The starting design is a nanobody against a DUF4440 domain-containing protein from Roseobacteraceae.

Target sequence: MRVFALLLALVFPLTAQAQTNDTSNPIIARMAALVDAYNAQDLQAIGAIYHPEAALFAPGEAAILGREAIMQHYADAIAAGATEVQFRTFDIRPSEIMAVEIGETVVQVSGTGVVTRYMHVWEVDGDQILLTRDMYHVLGTQ

Starting nanobody: DVQLQESGGGLVQAGGSLRLSCAASGSSIANFFVGWWRQAPGKEREFVARILLGSGRKLADSVKGRFTISIDSAENTLALQMNRLKPEDTAVYYCFALSSGSYWGQGTQVTVSS

The two are predicted to dock like this:
Amino acid sequence: MRVFALLLALVFPLTAQAQTNDTSNPIIARMAALVDAYNAQDLQAIGAIYHPEAALFAPGEAAILGREAIMQHYADAIAAGATEVQFRTFDIRPSEIMAVEIGETVVQVSGTGVVTRYMHVWEVDGDQILLTRDMYHVLGTQ
Amino acid sequence: DVQLQESGGGLVQAGGSLRLSCAASGSSIANFFVGWWRQAPGKEREFVARILLGSGRKLADSVKGRFTISIDSAENTLALQMNRLKPEDTAVYYCFALSSGSYWGQGTQVTVSS
């Protein structure tokens, strides 16, 4: 029993993304693609995740409207040292034409992990799924 | 990867019915974006019906009330029940799945005679 108690203490979940990120789910796969594109600093791949008329609602800022402005926002975040994003999807609620995804990220900003909670609206467009609304707030640092 | 195999196409008289099936290998298609597209000769491929993540379904306006899309979780198959078929429903019907990538079946011919 003492070995099991040590294993329980050692197995305390620190990386929930390994338990919740099933990329066979197309919504989770699209979020993973966004995170991978960000971590590769690939602005064109980031832009391809978003619908051309998407809106991004960052904390304390005016709405960022359209794919091009959103790509610039990501470029600015990368330039400011916001790198190494990890994510975990908690919930997905599909409807006829769209799905709502709720999750969290940890973004490294000059060695400090900034924790956010996001709500994403993904829209089906033909045979594709594109991000149309992106809203997040900061939960804290770690 | 996902492999898709359509079946159930054929020749049917107008007003008749057909049921298409698409067997999927691998993970449960209830977790996918799945659907049916069709292509008539000389026309572009067009949307017919879809299911998003097992519940969010939509049908094209031209088939509403006549076609039904469903998933058989036990058989891991996508089905298209086609009733009151019309000559304009004549096309090759393609099964589609989106998971980590996009996958298309080889297609099955549906021919509706007058």
């Amino acid at each position: 029993m003492r070995v099991f108690a040590l294993l329980l203490a050692l197995v305390f979940p620190l990386t929930a993304q390994a338990q919740t990120n099933d990329t066979s789910n197309p919504i989770i796969a699209r979020m993973a693609a966004l995170v991978d594109a960000y971590n590769a600093q690939d602005l064109q791949a980031i832009g391809a995740i978003y619908h051309p008329e998407a809106a991004l609602f960052a904390p304390g800022e005016a709405a960022i409207l359209g794919r091009e402005a959103i790509m610039q926002h990501y470029a600015d975040a990368i330039a400011a040292g916001a790198t190494e994003v990890q994510f975990r999807t908690f919930d997905i609620r599909p409807s006829e034409i769209m799905a709502v995804e709720i999750g969290e990220t940890v973004v490294q900003v000059s060695g400090t992990g900034v924790v956010t909670r996001y709500m994403h609206v993904w829209e089906v467009d033909g045979d594709q799924i594109l991000l149309t609304r992106d809203m997040y707030h900061v939960l804290g640092t770690q | 990867d996902v492999q898709l195999q359509e079946s159930g196409g054929g020749l049917v008289q107008a007003g008749g019915s057909l049921r298409l099936s698409c067997a999927a290998s691998g993970s449960s298609i209830a977790n996918f974006f799945v659907g049916w597209w069709r292509q008539a000769p000389g026309k572009e491929r067009e949307f017919v019906a879809r299911i998003l993540l097992g519940s969010g379904r939509k049908l094209a306006d031209s088939v509403k009330g006549r076609f039904t899309i469903s998933i058989d979780s036990a058989e891991n198959t996508l089905a298209l029940q086609m009733n009151r078929l019309k000559p304009e429903d004549t096309a090759v019907y393609y099964c589609f799945a989106l998971s980590s990538g996009s996958y298309w079946g080889q297609g099955t011919q549906v021919t509706v005679s007058s």

Numbering is sequential along each chain and follows no antibody scheme. All structures and effects on binding are computational predictions, not measurements.

The binder's CDR1 sets Phe32 against target Ser24, and Phe33 against target Val124, Asp127 and Ile129. In CDR2, Arg50 hydrogen-bonds to the backbone of target Glu96, while Leu52 and Leu53 cover a nonpolar patch around target Pro94. CDR3 reaches target Ser24, Pro26, Asp127 and Ile129, and framework Trp37 also meets that aspartate. This design is the first reference.

## Variant 1: F33I+F96W

Binder Phe33 lies against target Val124, Asp127 and Ile129, and binder Phe96 against Asp127. Following F33I+F96W, the complex shows improved predicted binding, and both edits carry forward.

Ile33 keeps target Ile129 and picks up Pro26, while Trp96 stays on Asp127. Binder Ser99 gains a hydrogen bond to the backbone of target Ser24. The binder may seat better, though neither edit can be credited alone.

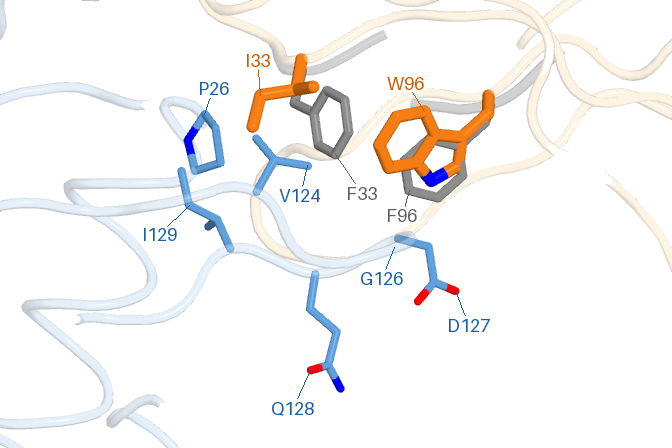
F33I+F96W near target Pro26, Asp127 and Ile129, with old side chains gray, new ones orange and target residues blue. These views use one predicted model apiece and draw its polar contacts as dashes; the text goes by what most predictions agree on, which may be fewer bonds.

## Variant 2: R50N+S102R

Binder Arg50 bonds to the target's Glu96 backbone and rests on Val124; binder Ser102 bonds to its Asp127 backbone. With R50N+S102R, binding is expected to decrease, so the reference stays.

Arg102 adds a salt bridge to target Asp127, but Asn50 loses the Glu96 bond and only grazes Val124. Asparagine's shorter reach probably costs more than the bridge repays.

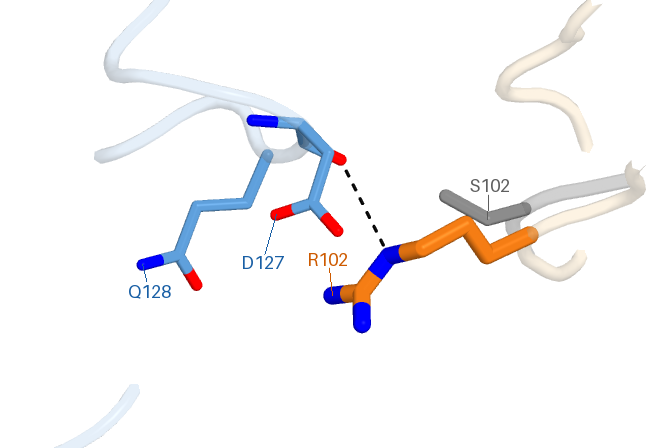
S102R beside target Asp127 and Gln128.

## Variant 3: S55V

Ser55, in the binder's CDR2, rests on target Pro94. If S55V is applied, predicted binding stays about flat, and the edit is not kept.

Valine touches the same proline and nothing new, so its extra nonpolar surface apparently adds little.

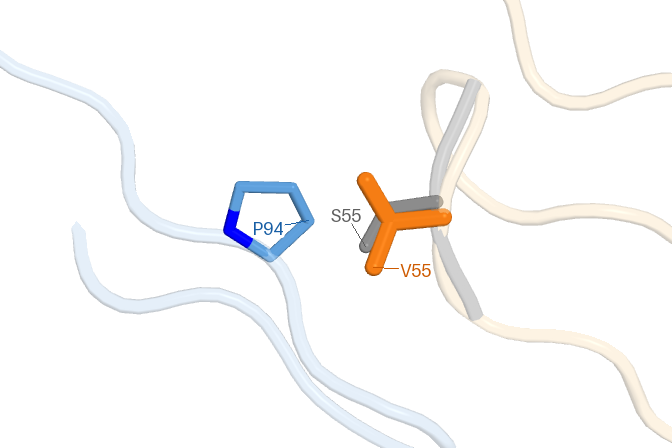
S55V beside target Pro94.

## Variant 4: L53I+K58L

Binder Leu53 spans target Pro26 and Pro94, while binder Lys58 skims Glu96 and Ile97. The predicted call on L53I+K58L is greatly reduced binding. The reference stands.

The binder has no reliable placement, leaving no contacts to read. Isoleucine's branching near the backbone may fit poorly between the prolines, but losing the lysine could also matter.

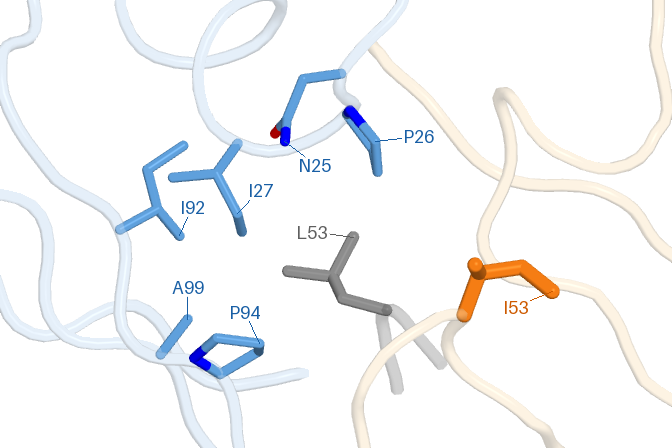
L53I near target Pro26 and Pro94.

## Variant 5: R57F+L98A

Binder Arg57 brushes target Glu96, and binder Leu98 sits against Pro26, Gln128 and Ile129. Following R57F+L98A, predicted binding is severely impaired, and both edits are dropped.

The model finds no convincing arrangement. Alanine would remove much of the leucine's packing, a plausible cause, although R57F is not tested alone.

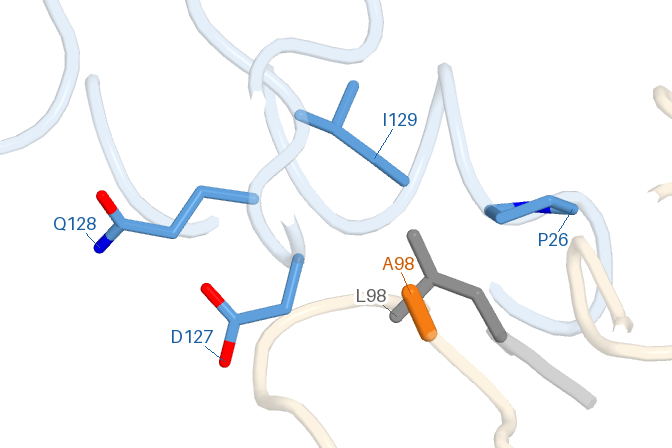
L98A near target Pro26, Gln128 and Ile129.

## Variant 6: S99W+S102N

Binder Ser99 and Ser102 hydrogen-bond to the target backbone at Ser24 and Asp127, respectively. With S99W+S102N, binding is expected to fall far below the reference, which remains.

The docking becomes uncertain. Tryptophan may be too bulky where serine comes so close to the target backbone.

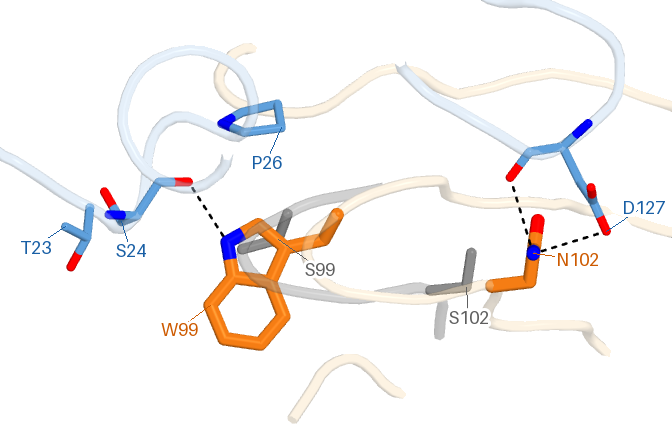
S99W+S102N near target Ser24 and Asp127.

## Variant 7: R50K+S99R

Binder Arg50 and Ser99 bond to the target backbone at Glu96 and Ser24, respectively. If R50K+S99R is applied, predicted binding drops steeply. Neither edit is kept.

No dependable complex emerges. Lysine keeps the charge at 50 without arginine's hydrogen-bonding geometry, and arginine may crowd position 99; either could be responsible.

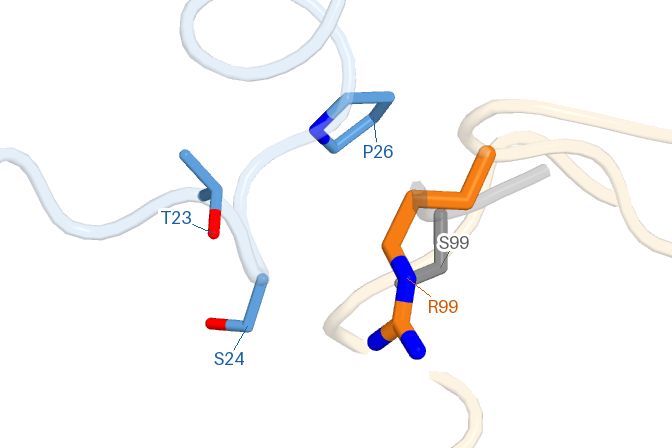
S99R near target Thr23, Ser24 and Pro26.

## Variant 8: F32S

Binder Phe32 leans on target Ser24, in a polar loop. The predicted call on F32S is enhanced binding, and this becomes the reference.

Ser32 itself hardly reaches the target, and binder Ser99 loses its hydrogen bond. However, binder Asn31 now bonds to target Asp22 and Asn25. Removing the ring likely lets CDR1 settle against the loop.

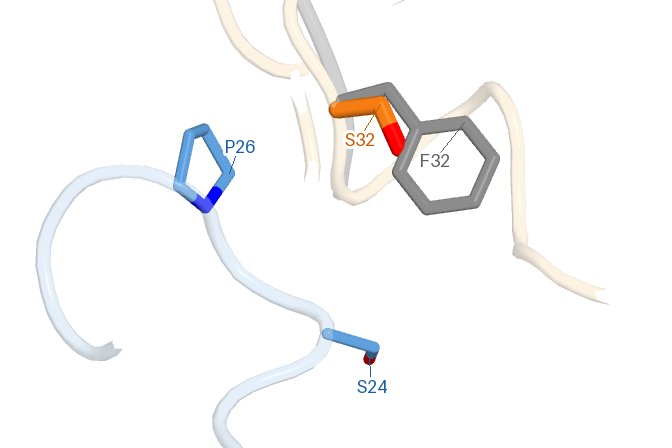
F32S near target Ser24 and Pro26.

## Variant 9: L53R+L98I

Binder Leu53 covers target Pro26 and Pro94, and binder Leu98 meets Gln128 and Ile129. Following L53R+L98I, the complex shows sharply impaired predicted binding. The reference is unchanged.

The binder's position is unresolved. A charge between two prolines seems unfavorable, and isoleucine may not reproduce leucine's fit at 98.

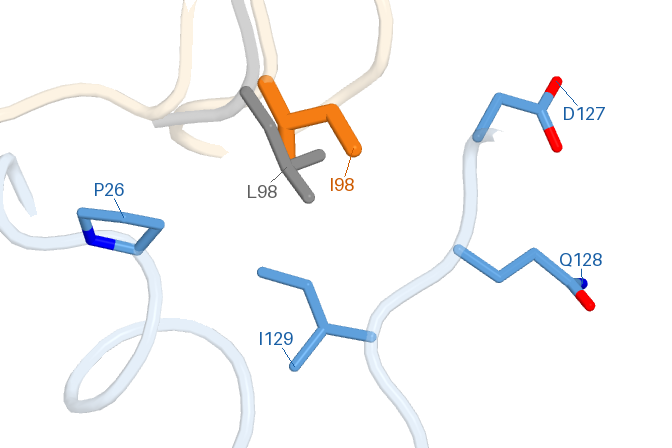
L98I near target Pro26, Gln128 and Ile129.

## Variant 10: S32D+R50M

Binder Ser32 grazes target Ser24 and Pro26, while binder Arg50 holds the Glu96 backbone. With S32D+R50M, binding is expected to decrease greatly, so both are discarded.

Met50 lies on target Ile97 and Val124 but cannot replace the hydrogen bond. Asp32 only skims target Pro26, and binder Asn31 loses its bond to target Asp22, perhaps because the added negative charge disturbs CDR1.

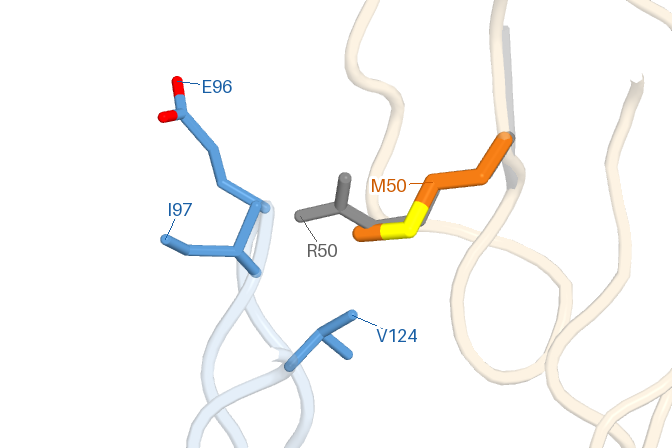
R50M near target Glu96, Ile97 and Val124.

## Variant 11: L98W+S99K

Binder Leu98 contacts target Gln128 and Ile129, while binder Ser99 lightly touches Thr23 through Pro26, plus Ala29. If L98W+S99K is applied, predicted binding goes far down. The reference holds.

No trustworthy pose results. Enlarging two neighboring residues may overfill the space under CDR3.

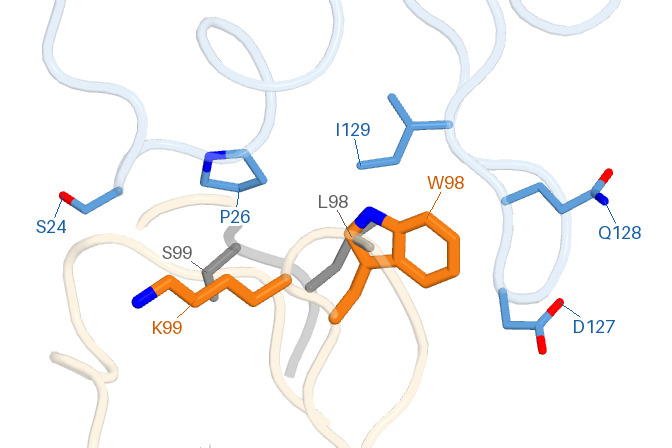
L98W+S99K near target Ser24, Pro26 and Ile129.

## Variant 12: S102R

Binder Ser102 now only brushes target Asp127. The predicted call on S102R alone is essentially unchanged binding, and it is not adopted.

Arg102 again forms the salt bridge, while binder Asn31 loses its bond to target Asp22, so gain and loss may cancel. Although the reference differs, this points toward R50N as the liability in variant 2.

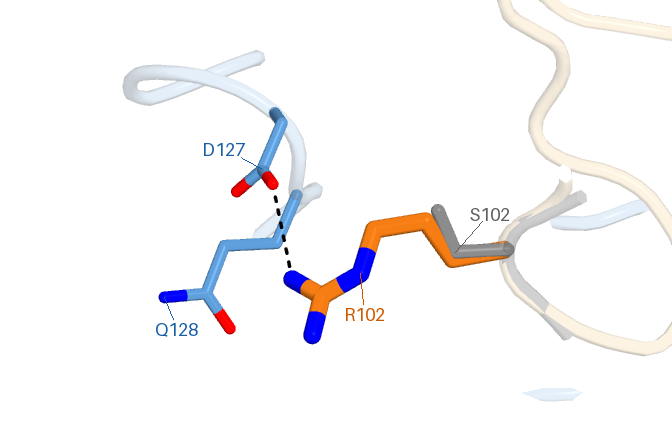
S102R beside target Asp127 and Gln128.

## Variant 13: L52G

Binder Leu52 nestles against target Pro94, Met98 and Val124. Following L52G, predicted binding is heavily impaired, so leucine stays.

The model cannot place the binder with confidence. Glycine presumably leaves this nonpolar patch uncovered and may also loosen CDR2.

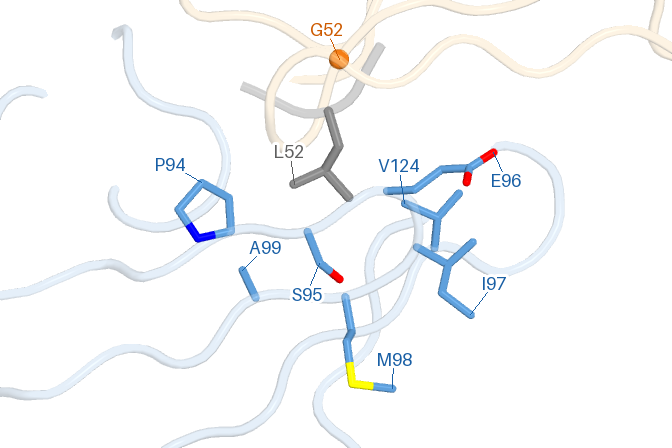
L52G near target Pro94, Met98 and Val124.

## Variant 14: S32N+L52M

Binder Ser32 sits at the fringe of target Ser24 and Pro26, and binder Leu52 covers Pro94, Met98 and Val124. With S32N+L52M, binding is expected to increase, making this the reference.

Asn32 hydrogen-bonds to the target's Ser24 backbone, and binder Ser99 regains its bond there. Met52 keeps target Pro94 and Met98 and trades Val124 for Ile97, while binder Ile33 leaves target Ile129. The polar reach of asparagine and the flexibility of methionine may both help.

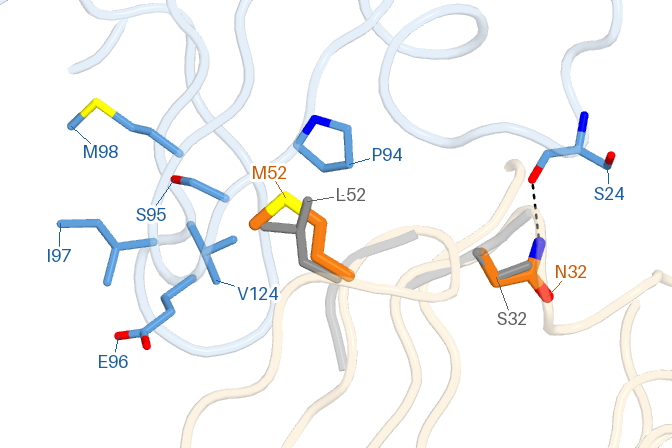
S32N+L52M near target Ser24, Pro94, Ile97 and Met98.

## Variant 15: N32Q+L53W

Binder Asn32 bonds to the target's Ser24 backbone, and binder Leu53 spans Pro26 and Pro94. If N32Q+L53W is applied, predicted binding goes down. Neither edit carries forward.

The longer Gln32 loses the bond. Trp53 adds target Asn25 and Ile27, but binder Met52 shifts from target Ile97 and Met98 to Val124, suggesting that the ring displaces its neighbor.

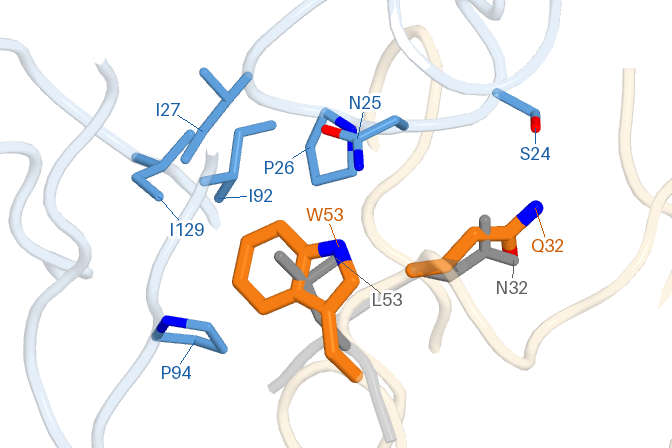
N32Q+L53W near target Ser24, Pro26, Ile27 and Pro94.

## Variant 16: S99P

Binder Ser99 hydrogen-bonds to the target's Ser24 backbone. The predicted call on S99P is much weaker binding, so serine stays.

Proline cannot donate that bond. Binder Asn32 also loses its bond, and binder Leu98 slips off target Pro26. Since variant 8 improves without the Ser99 bond, distortion of CDR3 probably contributes.

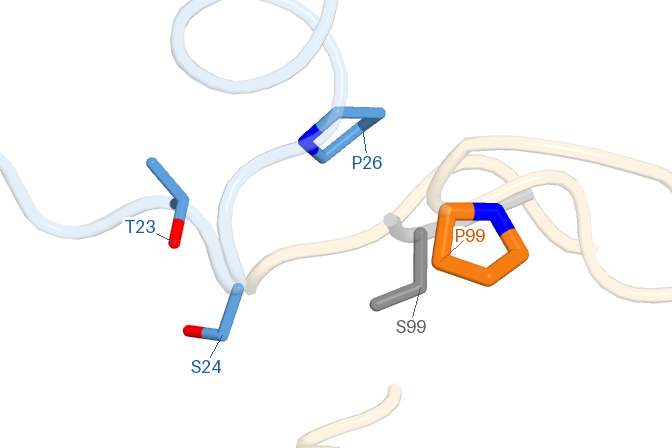
S99P near target Thr23, Ser24 and Pro26.

## Variant 17: S100A

Binder Ser100 lightly touches target Thr23, Ser24 and Ala29. Following S100A, predicted binding is about the same, and the reference is retained.

Alanine makes the same faint contacts, so the hydroxyl appears dispensable.

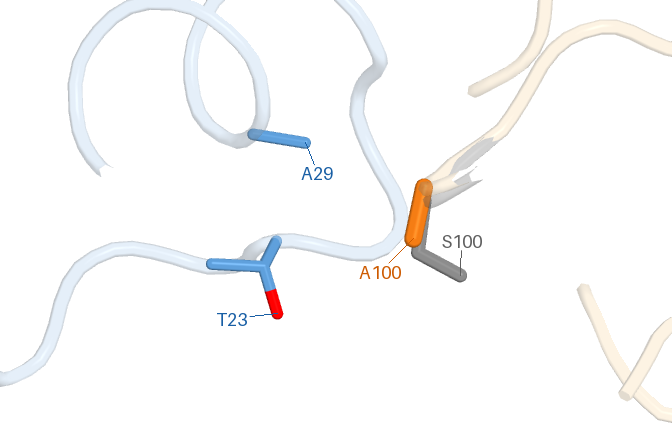
S100A near target Thr23 and Ala29.

## Variant 18: R50I+S100L

Binder Arg50 engages target Glu96 and Val124, while binder Ser100 skims Thr23, Ser24 and Ala29. With R50I+S100L, binding is expected to decrease sharply, and both edits are set aside.

Ile50 keeps target Val124 and Leu100 reaches Ala29, but the Glu96 bond disappears, as does binder Asn32's bond to target Ser24. The added nonpolar contact seemingly cannot offset these losses.

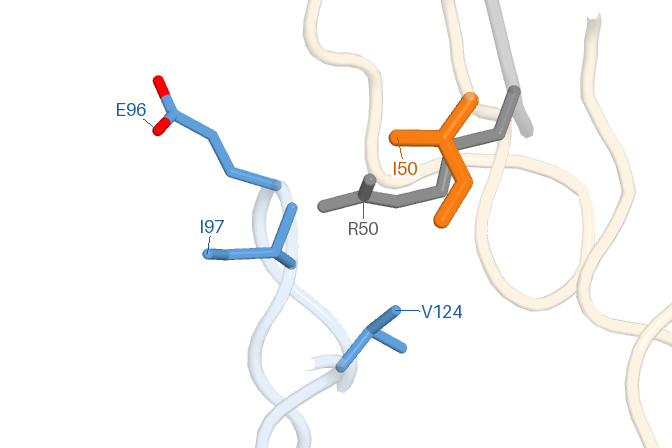
R50I near target Glu96, Ile97 and Val124.

## The resulting design

The best design is variant 14, carrying F32N+F33I+L52M+F96W relative to the start. Its interface is confidently modelled, and its predicted binding is far better than the starting design's.

Final sequence: DVQLQESGGGLVQAGGSLRLSCAASGSSIANNIVGWWRQAPGKEREFVARIMLGSGRKLADSVKGRFTISIDSAENTLALQMNRLKPEDTAVYYCWALSSGSYWGQGTQVTVSS

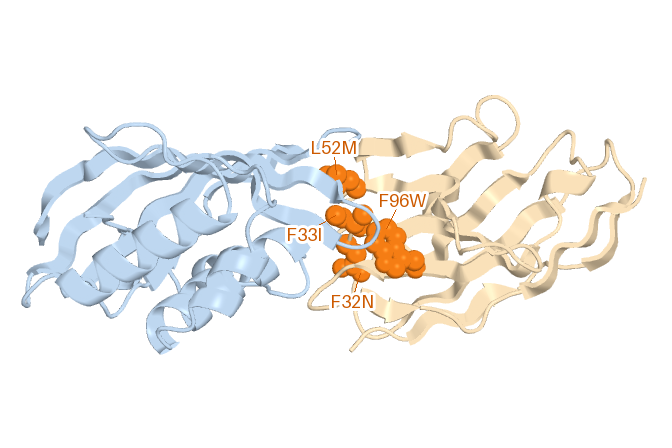
The final complex, with the target pale blue, the binder pale orange and side chains that differ from the start as orange spheres.

## What this target wants

Along the target's Asp22–Asn25 loop, the predictions favor compact, neutral, polar side chains: binder Asn31, Asn32 and Ser99. Serine outperforms phenylalanine at 32, and every variant with proline or a large residue at 99 fares much worse.

Over target Pro26, Pro94, Ile97, Met98 and Ile129, they favor medium-sized nonpolar residues: binder Ile33, Met52, Leu53 and Leu98. Glycine at 52 is strongly disfavored. Binder Arg50 is worth keeping for its bond to the target's Glu96 backbone. Every variant replacing Arg50, Leu53 or Leu98 loses ground, though each also carries a second edit.

Target Asp127 is covered by binder Trp37, Trp96 and Trp104, and a salt bridge from position 102 brings no net predicted gain. Positions 55 and 100 tolerate valine and alanine without benefit. Overall, the predictions favor close fit and preserved backbone hydrogen bonds over added bulk or charge.